The target is a hydrogenase maturation protease from Synergistales.

Target sequence: MKVLVLGYGNPYRGDDGLGPLLAERVAQWLASLGEAAELWVGQQLLPELAEELVNHDVAIFCDASAVPLEDGFLLEELDISSDPEGLTLHSVSPQWLLGLAQSLAGRMPKACLLSVEGESFDFREGLTPRCEERAKAALQRFQIWWKNGNDSAVMI

Starting binder sequence: NILRKIFAYVLVFGVRVVRRGEYEGAQDLLEEYLKERFDEEDKIFKEVLKKIKKLKKENSGDFEKFIEKVLKVIKELIKEEEQ

In silico complex, binder last:
Amino acid sequence: MKVLVLGYGNPYRGDDGLGPLLAERVAQWLASLGEAAELWVGQQLLPELAEELVNHDVAIFCDASAVPLEDGFLLEELDISSDPEGLTLHSVSPQWLLGLAQSLAGRMPKACLLSVEGESFDFREGLTPRCEERAKAALQRFQIWWKNGNDSAVMI
Amino acid sequence: NILRKIFAYVLVFGVRVVRRGEYEGAQDLLEEYLKERFDEEDKIFKEVLKKIKKLKKENSGDFEKFIEKVLKVIKELIKEEEQ
Repeated sequence: MKVLVLGYGNPYRGDDGLGPLLAERVAQWLASLGEAAELWVGQQLLPELAEELVNHDVAIFCDASAVPLEDGFLLEELDISSDPEGLTLHSVSPQWLLGLAQSLAGRMPKACLLSVEGESFDFREGLTPRCEERAKAALQRFQIWWKNGNDSAVMI
Repeated sequence: NILRKIFAYVLVFGVRVVRRGEYEGAQDLLEEYLKERFDEEDKIFKEVLKKIKKLKKENSGDFEKFIEKVLKVIKELIKEEEQ
């Protein structure tokens, strides 16, 4: 099983560093289970990542949310079952990339988006203490999602 | 499935131009970009290139509208092949 973990955000803009940080922690936890995941980190998602998605079975997107989240984080399973060709030139989101992967190869990975609500996006390094707590809770939610997804995985 | 690959690369090209704001000459660069990735002797790709050239001649220089028309044409060709 090939796993891709993608973290995006600007680590010099306060809590926007949640994306890259959370992706690193997800990849580290997967490695502790013996699951070697590929890690991609950048300031923003690139359209070329669709080619990487085609070559993986699972994709885990990690970012910061500038809007409130009820529990300070959200894990959302991403499922593009409709026509993916409604893509635009102006946004590259996880759904945009999955739609493009579907167009390229007629398939896409099982995917989730793990978002953590940021408090400050000021120009500085580091997370606020509250967002550190949110990131920990988000990782725990991901671990549940991962364990439940393994019950449905195809065994070879 | 060459049409779906062409569609995807046109999207990638379009997003990159829009993000960088590098519109000057971008309509002329699309054909070169695709030729680097597809065989010019492929019958389907040749037909797509003909349609791109026609759309470029008809376009008033609005890059985003040009790319949208190219994507629409390729989408229509995909529907014809899969029907």

All structures and shifts in binding described here are computed predictions, not laboratory observations.

Does Arg4→Glu, in the binder's first helix, give stronger binding than the parent, meaning the best design so far?

Prediction: No, binding weakens. Arg4 lies against the target's Ser103, and with glutamate the binder has no reliable pose. A negative charge may be unwelcome near the target's Glu85.

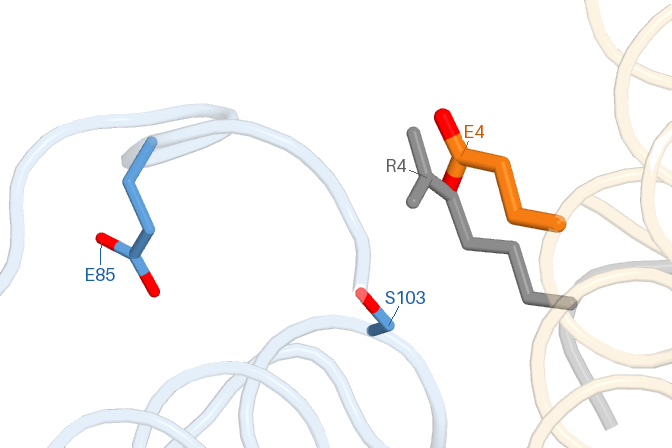
Arg4→Glu near Glu85 and Ser103, with the old side chain gray, the new one orange and target residues blue. Throughout, dashed lines are the polar contacts of just the one model drawn; only those that persist from model to model count as bonds in the text.

How does binding shift, if at all, with Lys5→Tyr?

Prediction: It shifts downward. Lys5 only grazes the target's Leu104, and the tyrosine variant cannot be placed with confidence. So slight a contact does not explain the loss.

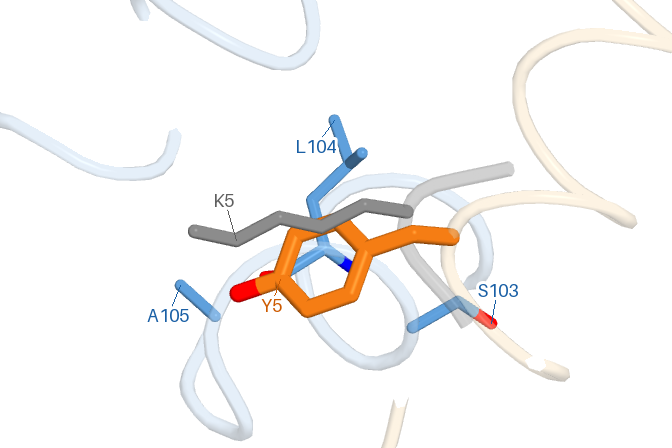
Lys5→Tyr near the target's Ser103, Leu104 and Ala105.

Is the Ala8→Glu variant worse at binding than the parent?

Prediction: Yes, worse. Ala8 rests on the target's Leu100 and Leu104. Glutamate leaves the pose uncertain, plausibly because burying a charge against leucines is costly.

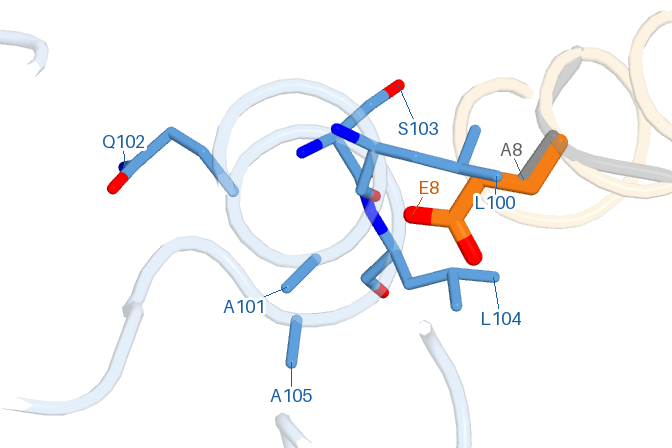
Ala8→Glu laid onto the parent's pose, near the target's Leu100, Ser103 and Leu104.

Should we expect Lys51→Leu, in the binder's third helix, to leave binding intact or alter it?

Prediction: Leave it about intact. Neither side chain makes a lasting contact with the target, and the binder's Glu64 leaves the target's Leu89 at no apparent cost. The parent stays.

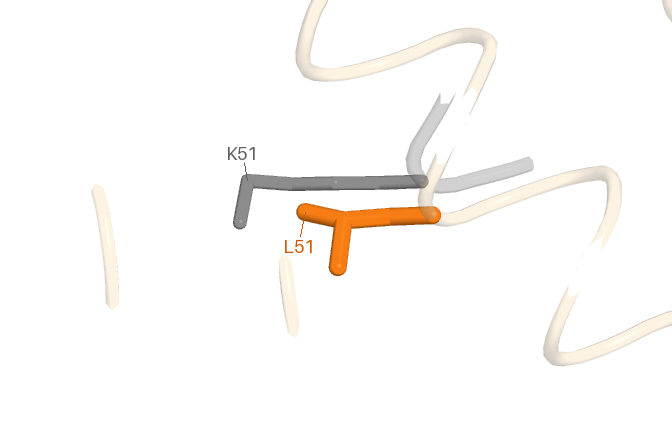
Lys51→Leu, with no target residue close enough to be drawn.

Does Ala8→Trp bring about stronger binding than the parent's?

Prediction: No, binding roughly matches. Tryptophan keeps the target's Leu100, gives up Leu104 and reaches Leu87, Trp96, Gly99 and Ser103. Meanwhile the binder's Arg4, Tyr9 and Arg19 lose contacts with the target's Ser103, Glu51 and Gln44, respectively. A large nonpolar ring fits, but gains and losses seem to cancel, and Ala8 stays.

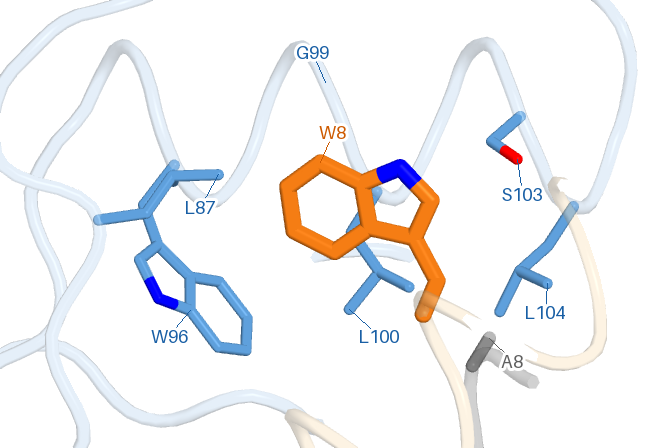
Ala8→Trp among the target's Leu87, Trp96, Leu100 and Ser103.

Which way, if any, does binding move with Leu11→Phe?

Prediction: It moves downward. Leu11, on the first helix, nestles against the target's Leu87 and Leu100. Phenylalanine is also hydrophobic, yet yields no dependable pose, suggesting that shape matters here.

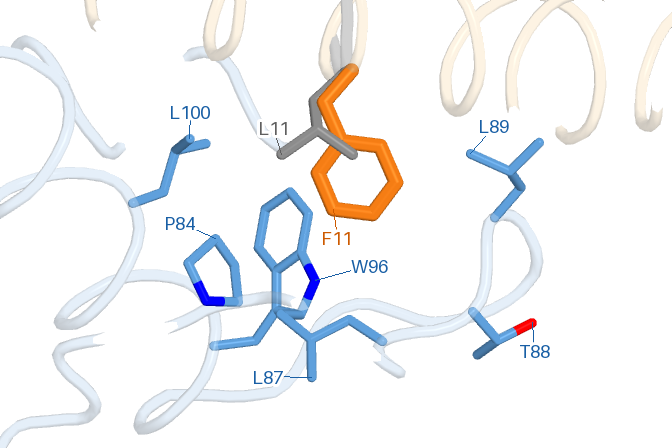
Leu11→Phe among the target's Leu87, Trp96 and Leu100.

Does the Val18→Ile variant bind worse than the parent?

Prediction: No, it binds better. Both side chains meet Leu89 in a target loop, and isoleucine's extra carbon may fill the space more snugly. The binder's Leu71, on the fourth helix, now joins in on Leu89, although its Glu64 leaves that residue and its Arg4 leaves the target's Ser103. This variant becomes the parent.

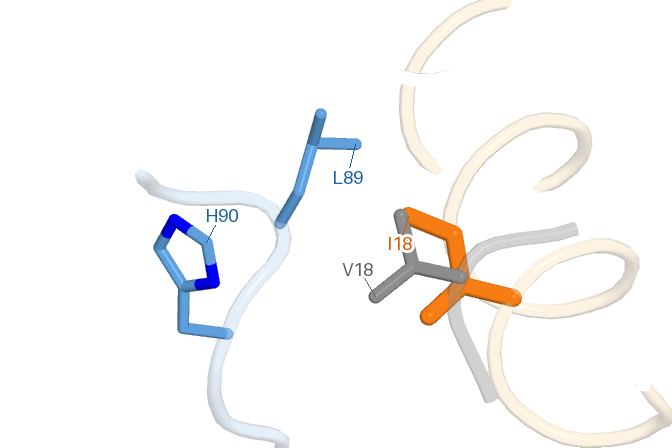
Val18→Ile beside the target's Leu89 and His90.

Should we expect Val15→Ala to preserve binding or alter it?

Prediction: Alter it, for the worse. Val15 touches the target's Pro47, Leu89 and Trp96, whereas alanine reaches only Pro47. The binder's Phe7 and Leu11 pick up contacts while its Ala8, Val12 and Arg16 each lose one. Removing two methyl groups probably leaves a hydrophobic hollow underfilled.

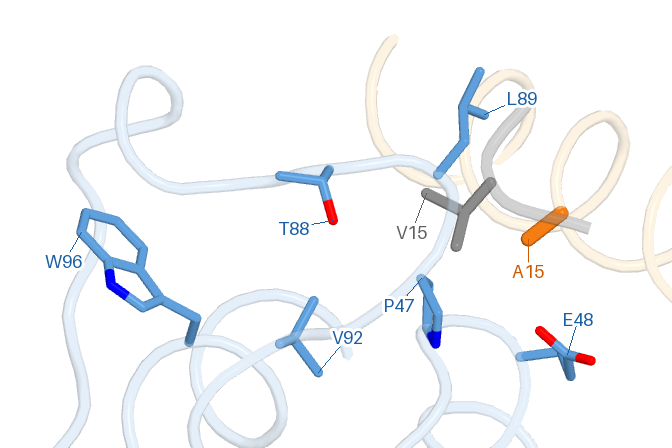
Val15→Ala among the target's Pro47, Leu89 and Trp96.

Does Arg19→Val strengthen binding over the parent?

Prediction: No, binding weakens. Arg19 lies along the target's Gln44 and Val92 and hydrogen-bonds to the backbone of Leu45. Valine merely brushes Gln44, and its side chain cannot make that bond. New contacts from the binder's Phe7 and Lys79 to the target's Pro84 and Glu85 apparently do not compensate.

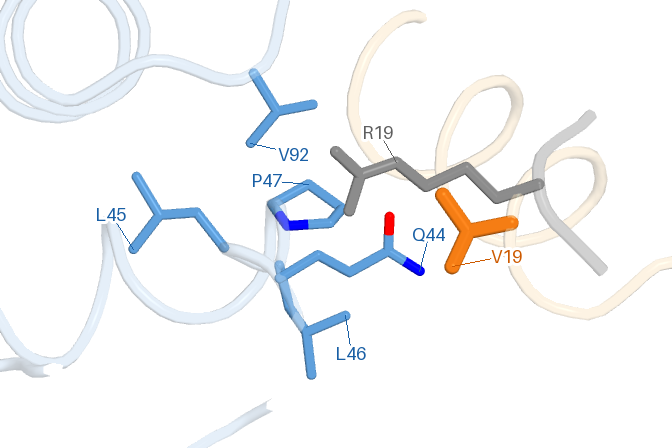
Arg19→Val near the target's Gln44, Leu45 and Val92.

How does binding shift, if at all, with Ala8→Gln?

Prediction: It shifts sharply downward. No trustworthy pose remains with glutamine in place of the methyl group facing the target's leucines. Since tryptophan is tolerated and glutamate is not, polarity is a likelier problem than size or charge alone.

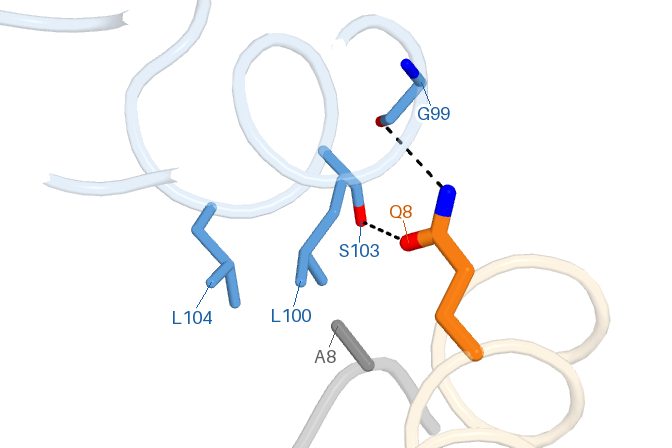
Ala8→Gln near the target's Leu100, Ser103 and Leu104.

Is the Gly14→Leu variant a poorer binder than the parent?

Prediction: Yes, far poorer. Gly14 just skims the target's Leu89, and with leucine the binder finds no convincing placement. The first helix may pass too close to the target's loop to leave room for a bulky side chain.

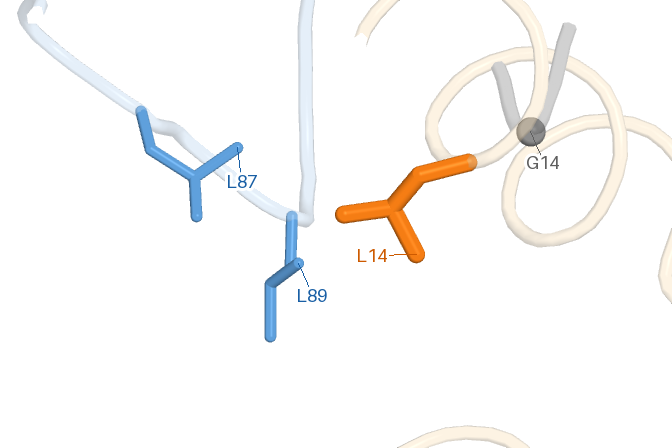
Gly14→Leu beside the target's Leu87 and Leu89.

Should we expect Arg19→Gln to leave binding intact or alter it?

Prediction: Alter it, for the better. Glutamine keeps the hydrogen bond to the backbone of the target's Leu45 while giving up the packing on Gln44 and Val92. The binder's Tyr9 and Val12 also settle against the target's Glu51 and Glu48. Taken with the valine result, this suggests that the backbone bond matters more than a positive charge. The change is carried forward.

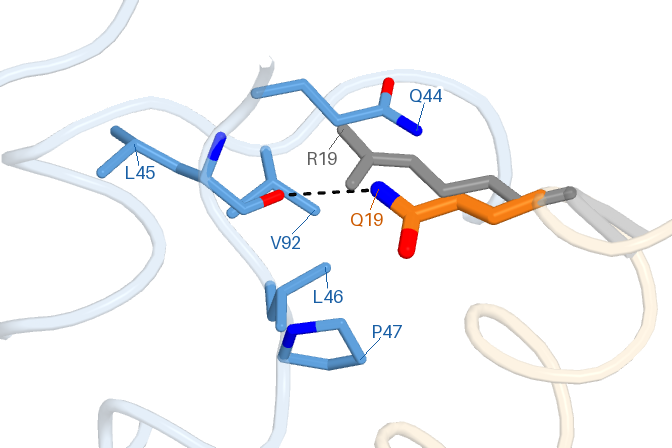
Arg19→Gln near the target's Gln44, Leu45 and Val92.

Does Val12→His bring about stronger binding than the parent's?

Prediction: No, binding weakens greatly. Val12 fits among the target's Pro47, Glu48 and Leu100. Histidine loses Glu48, and the binder's Tyr9 and Leu11 lose their packing on the target's Glu51 and Leu100. The larger, polar ring may unseat this stretch of helix.

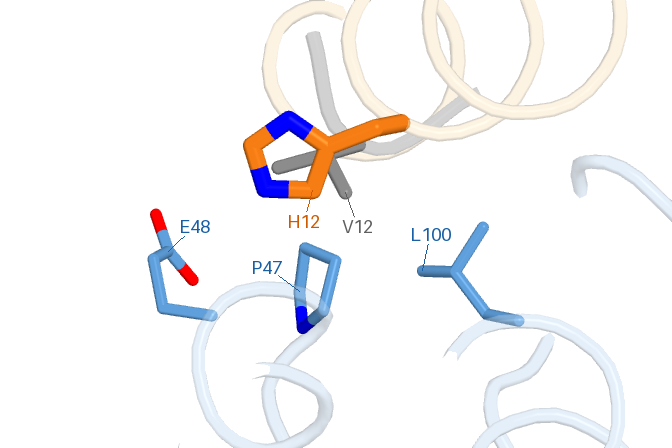
Val12→His among the target's Pro47, Glu48 and Leu100.

What happens to binding, if anything, with Tyr9→Lys?

Prediction: It shifts downward. Tyr9 hydrogen-bonds to the target's Glu51 and leans on both Glu51 and Leu104. Lysine forms a salt bridge with Glu51 and still touches Leu104, but the binder's Leu11 and Val12 lose the target's Leu100 and Glu48. The new charge pair seems worth less than the packing that the ring supports.

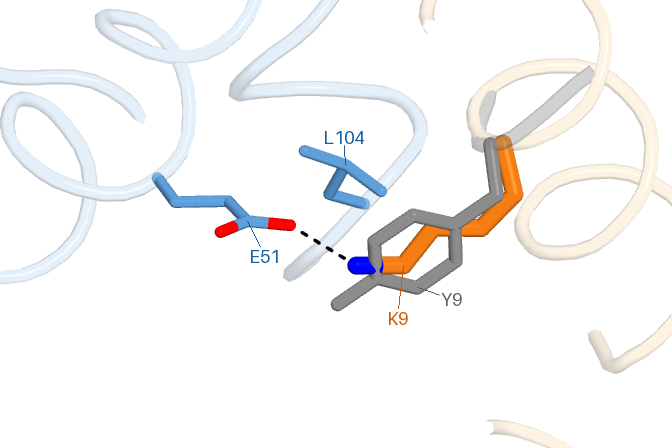
Tyr9→Lys beside the target's Glu51 and Leu104.

Is the Phe7→Leu variant worse at binding than the parent?

Prediction: No, it is far better. Phe7 presses on the target's Pro84, whereas leucine only brushes Pro84 and Leu87. Elsewhere the binder's Arg4 hydrogen-bonds to the backbone of the target's Ser82 and regains Ser103, and its Leu11 reaches the target's Thr88, though Tyr9 stops packing on the target's Glu51. The smaller side chain may let its neighbours seat better. This variant is the new parent.

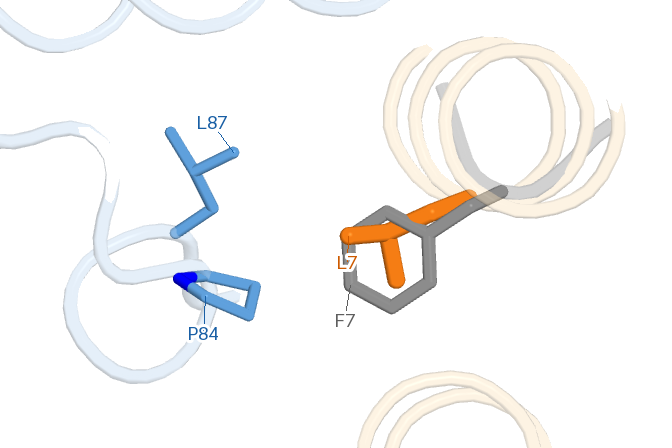
Phe7→Leu beside the target's Pro84 and Leu87.

Should we expect Leu11→Met to preserve binding or alter it?

Prediction: Alter it, much for the worse. Leu11 now contacts the target's Leu87, Thr88, Trp96 and Leu100. Methionine keeps the last two but trades the first two for Leu89. The binder's Arg4 and Leu71 lose their target contacts, while its Tyr9 and Glu64 gain some. Like the phenylalanine step, this points to a site that prefers leucine's branched shape.

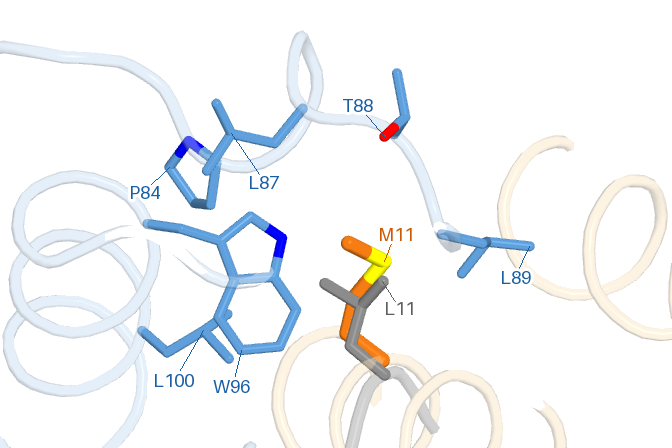
Leu11→Met among the target's Leu87, Thr88, Leu89, Trp96 and Leu100.

Does Leu7→Trp give stronger binding than the parent?

Prediction: No, binding weakens. Tryptophan replaces leucine's light touches with packing on the target's Leu87 and Ser103, and a few contacts appear elsewhere. However, the binder's Arg4 loses the target's Ser82 and Ser103, and its Leu11 loses Thr88. These are the very contacts that arrive with Leu7, so either aromatic ring may get in their way.

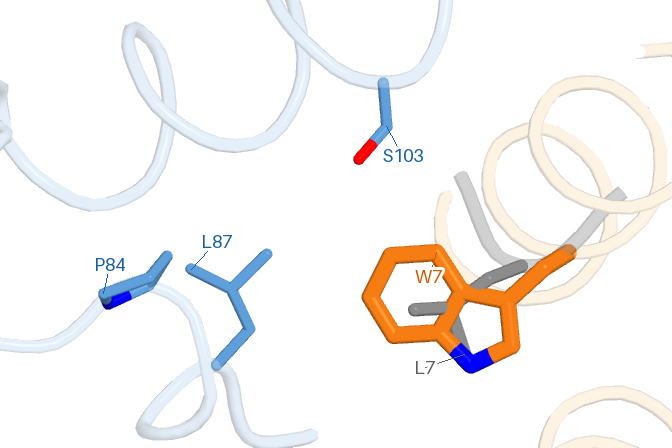
Leu7→Trp near the target's Pro84, Leu87 and Ser103.

How does binding shift, if at all, with Arg16→Met?

Prediction: It shifts steeply downward. Arg16 both lies against the target's Glu48 and forms a salt bridge with it. Methionine keeps only the packing, and the binder's Ile78 also leaves the target's Pro84. The missing charge pair is the likeliest cause.

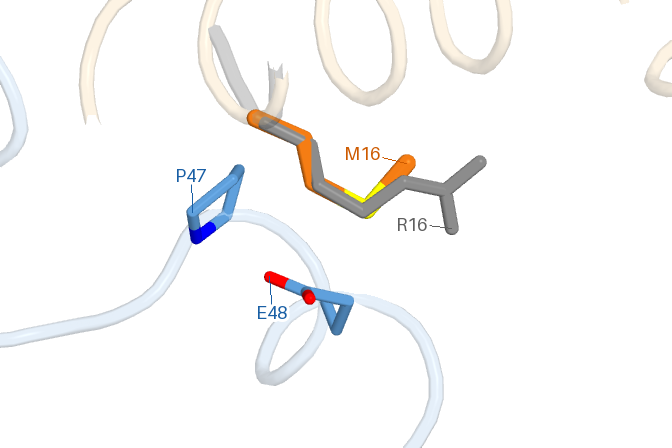
Arg16→Met beside the target's Pro47 and Glu48.

The best design overall is Phe7→Leu/Val18→Ile/Arg19→Gln, with a confidently modelled interface and far better predicted binding than the start.

Final binder sequence: NILRKILAYVLVFGVRVIQRGEYEGAQDLLEEYLKERFDEEDKIFKEVLKKIKKLKKENSGDFEKFIEKVLKVIKELIKEEEQ

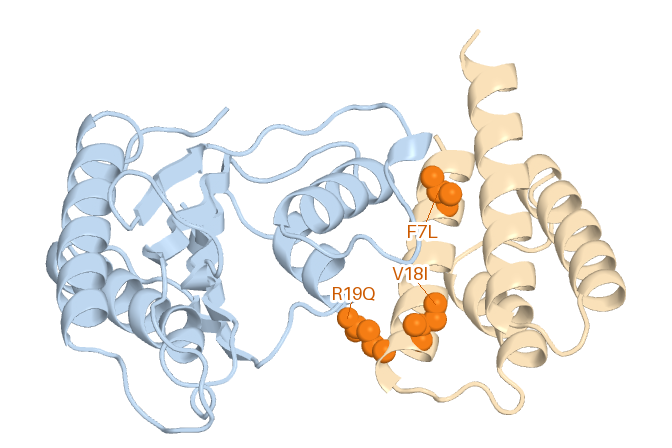
The final complex, with the target pale blue, the binder pale orange and the side chains that differ from the start as orange spheres.

For this target, the predictions favor a first helix that lays closely fitted nonpolar side chains on the target's Pro47, Leu87, Leu89, Trp96, Leu100 and Leu104. On the binder, that means leucine at 11, valine at 12 and 15, isoleucine at 18 and alanine at 8, with leucine rather than an aromatic at 7 and glycine at 14.

Around this core, they favor binder Arg16 for the salt bridge to target Glu48, Gln19 and Arg4 for hydrogen bonds to the target backbone at Leu45 and Ser82, and Lys5 and Tyr9 beside target Leu104. The fourth helix adds modelled support, though no step tests it directly: its Ile67, Glu68 and Leu71 cover target Leu89, and its Lys75, Ile78 and Lys79 meet the loop and helical turn around target Pro84 and Glu85.

The predictions disfavor polar side chains at binder positions 8 and 12, an acid at 4, bulk at 7 or 14, a reshaped side chain at 11, a smaller one at 15, and loss of the charge at 16 or the hydrogen bond at 19.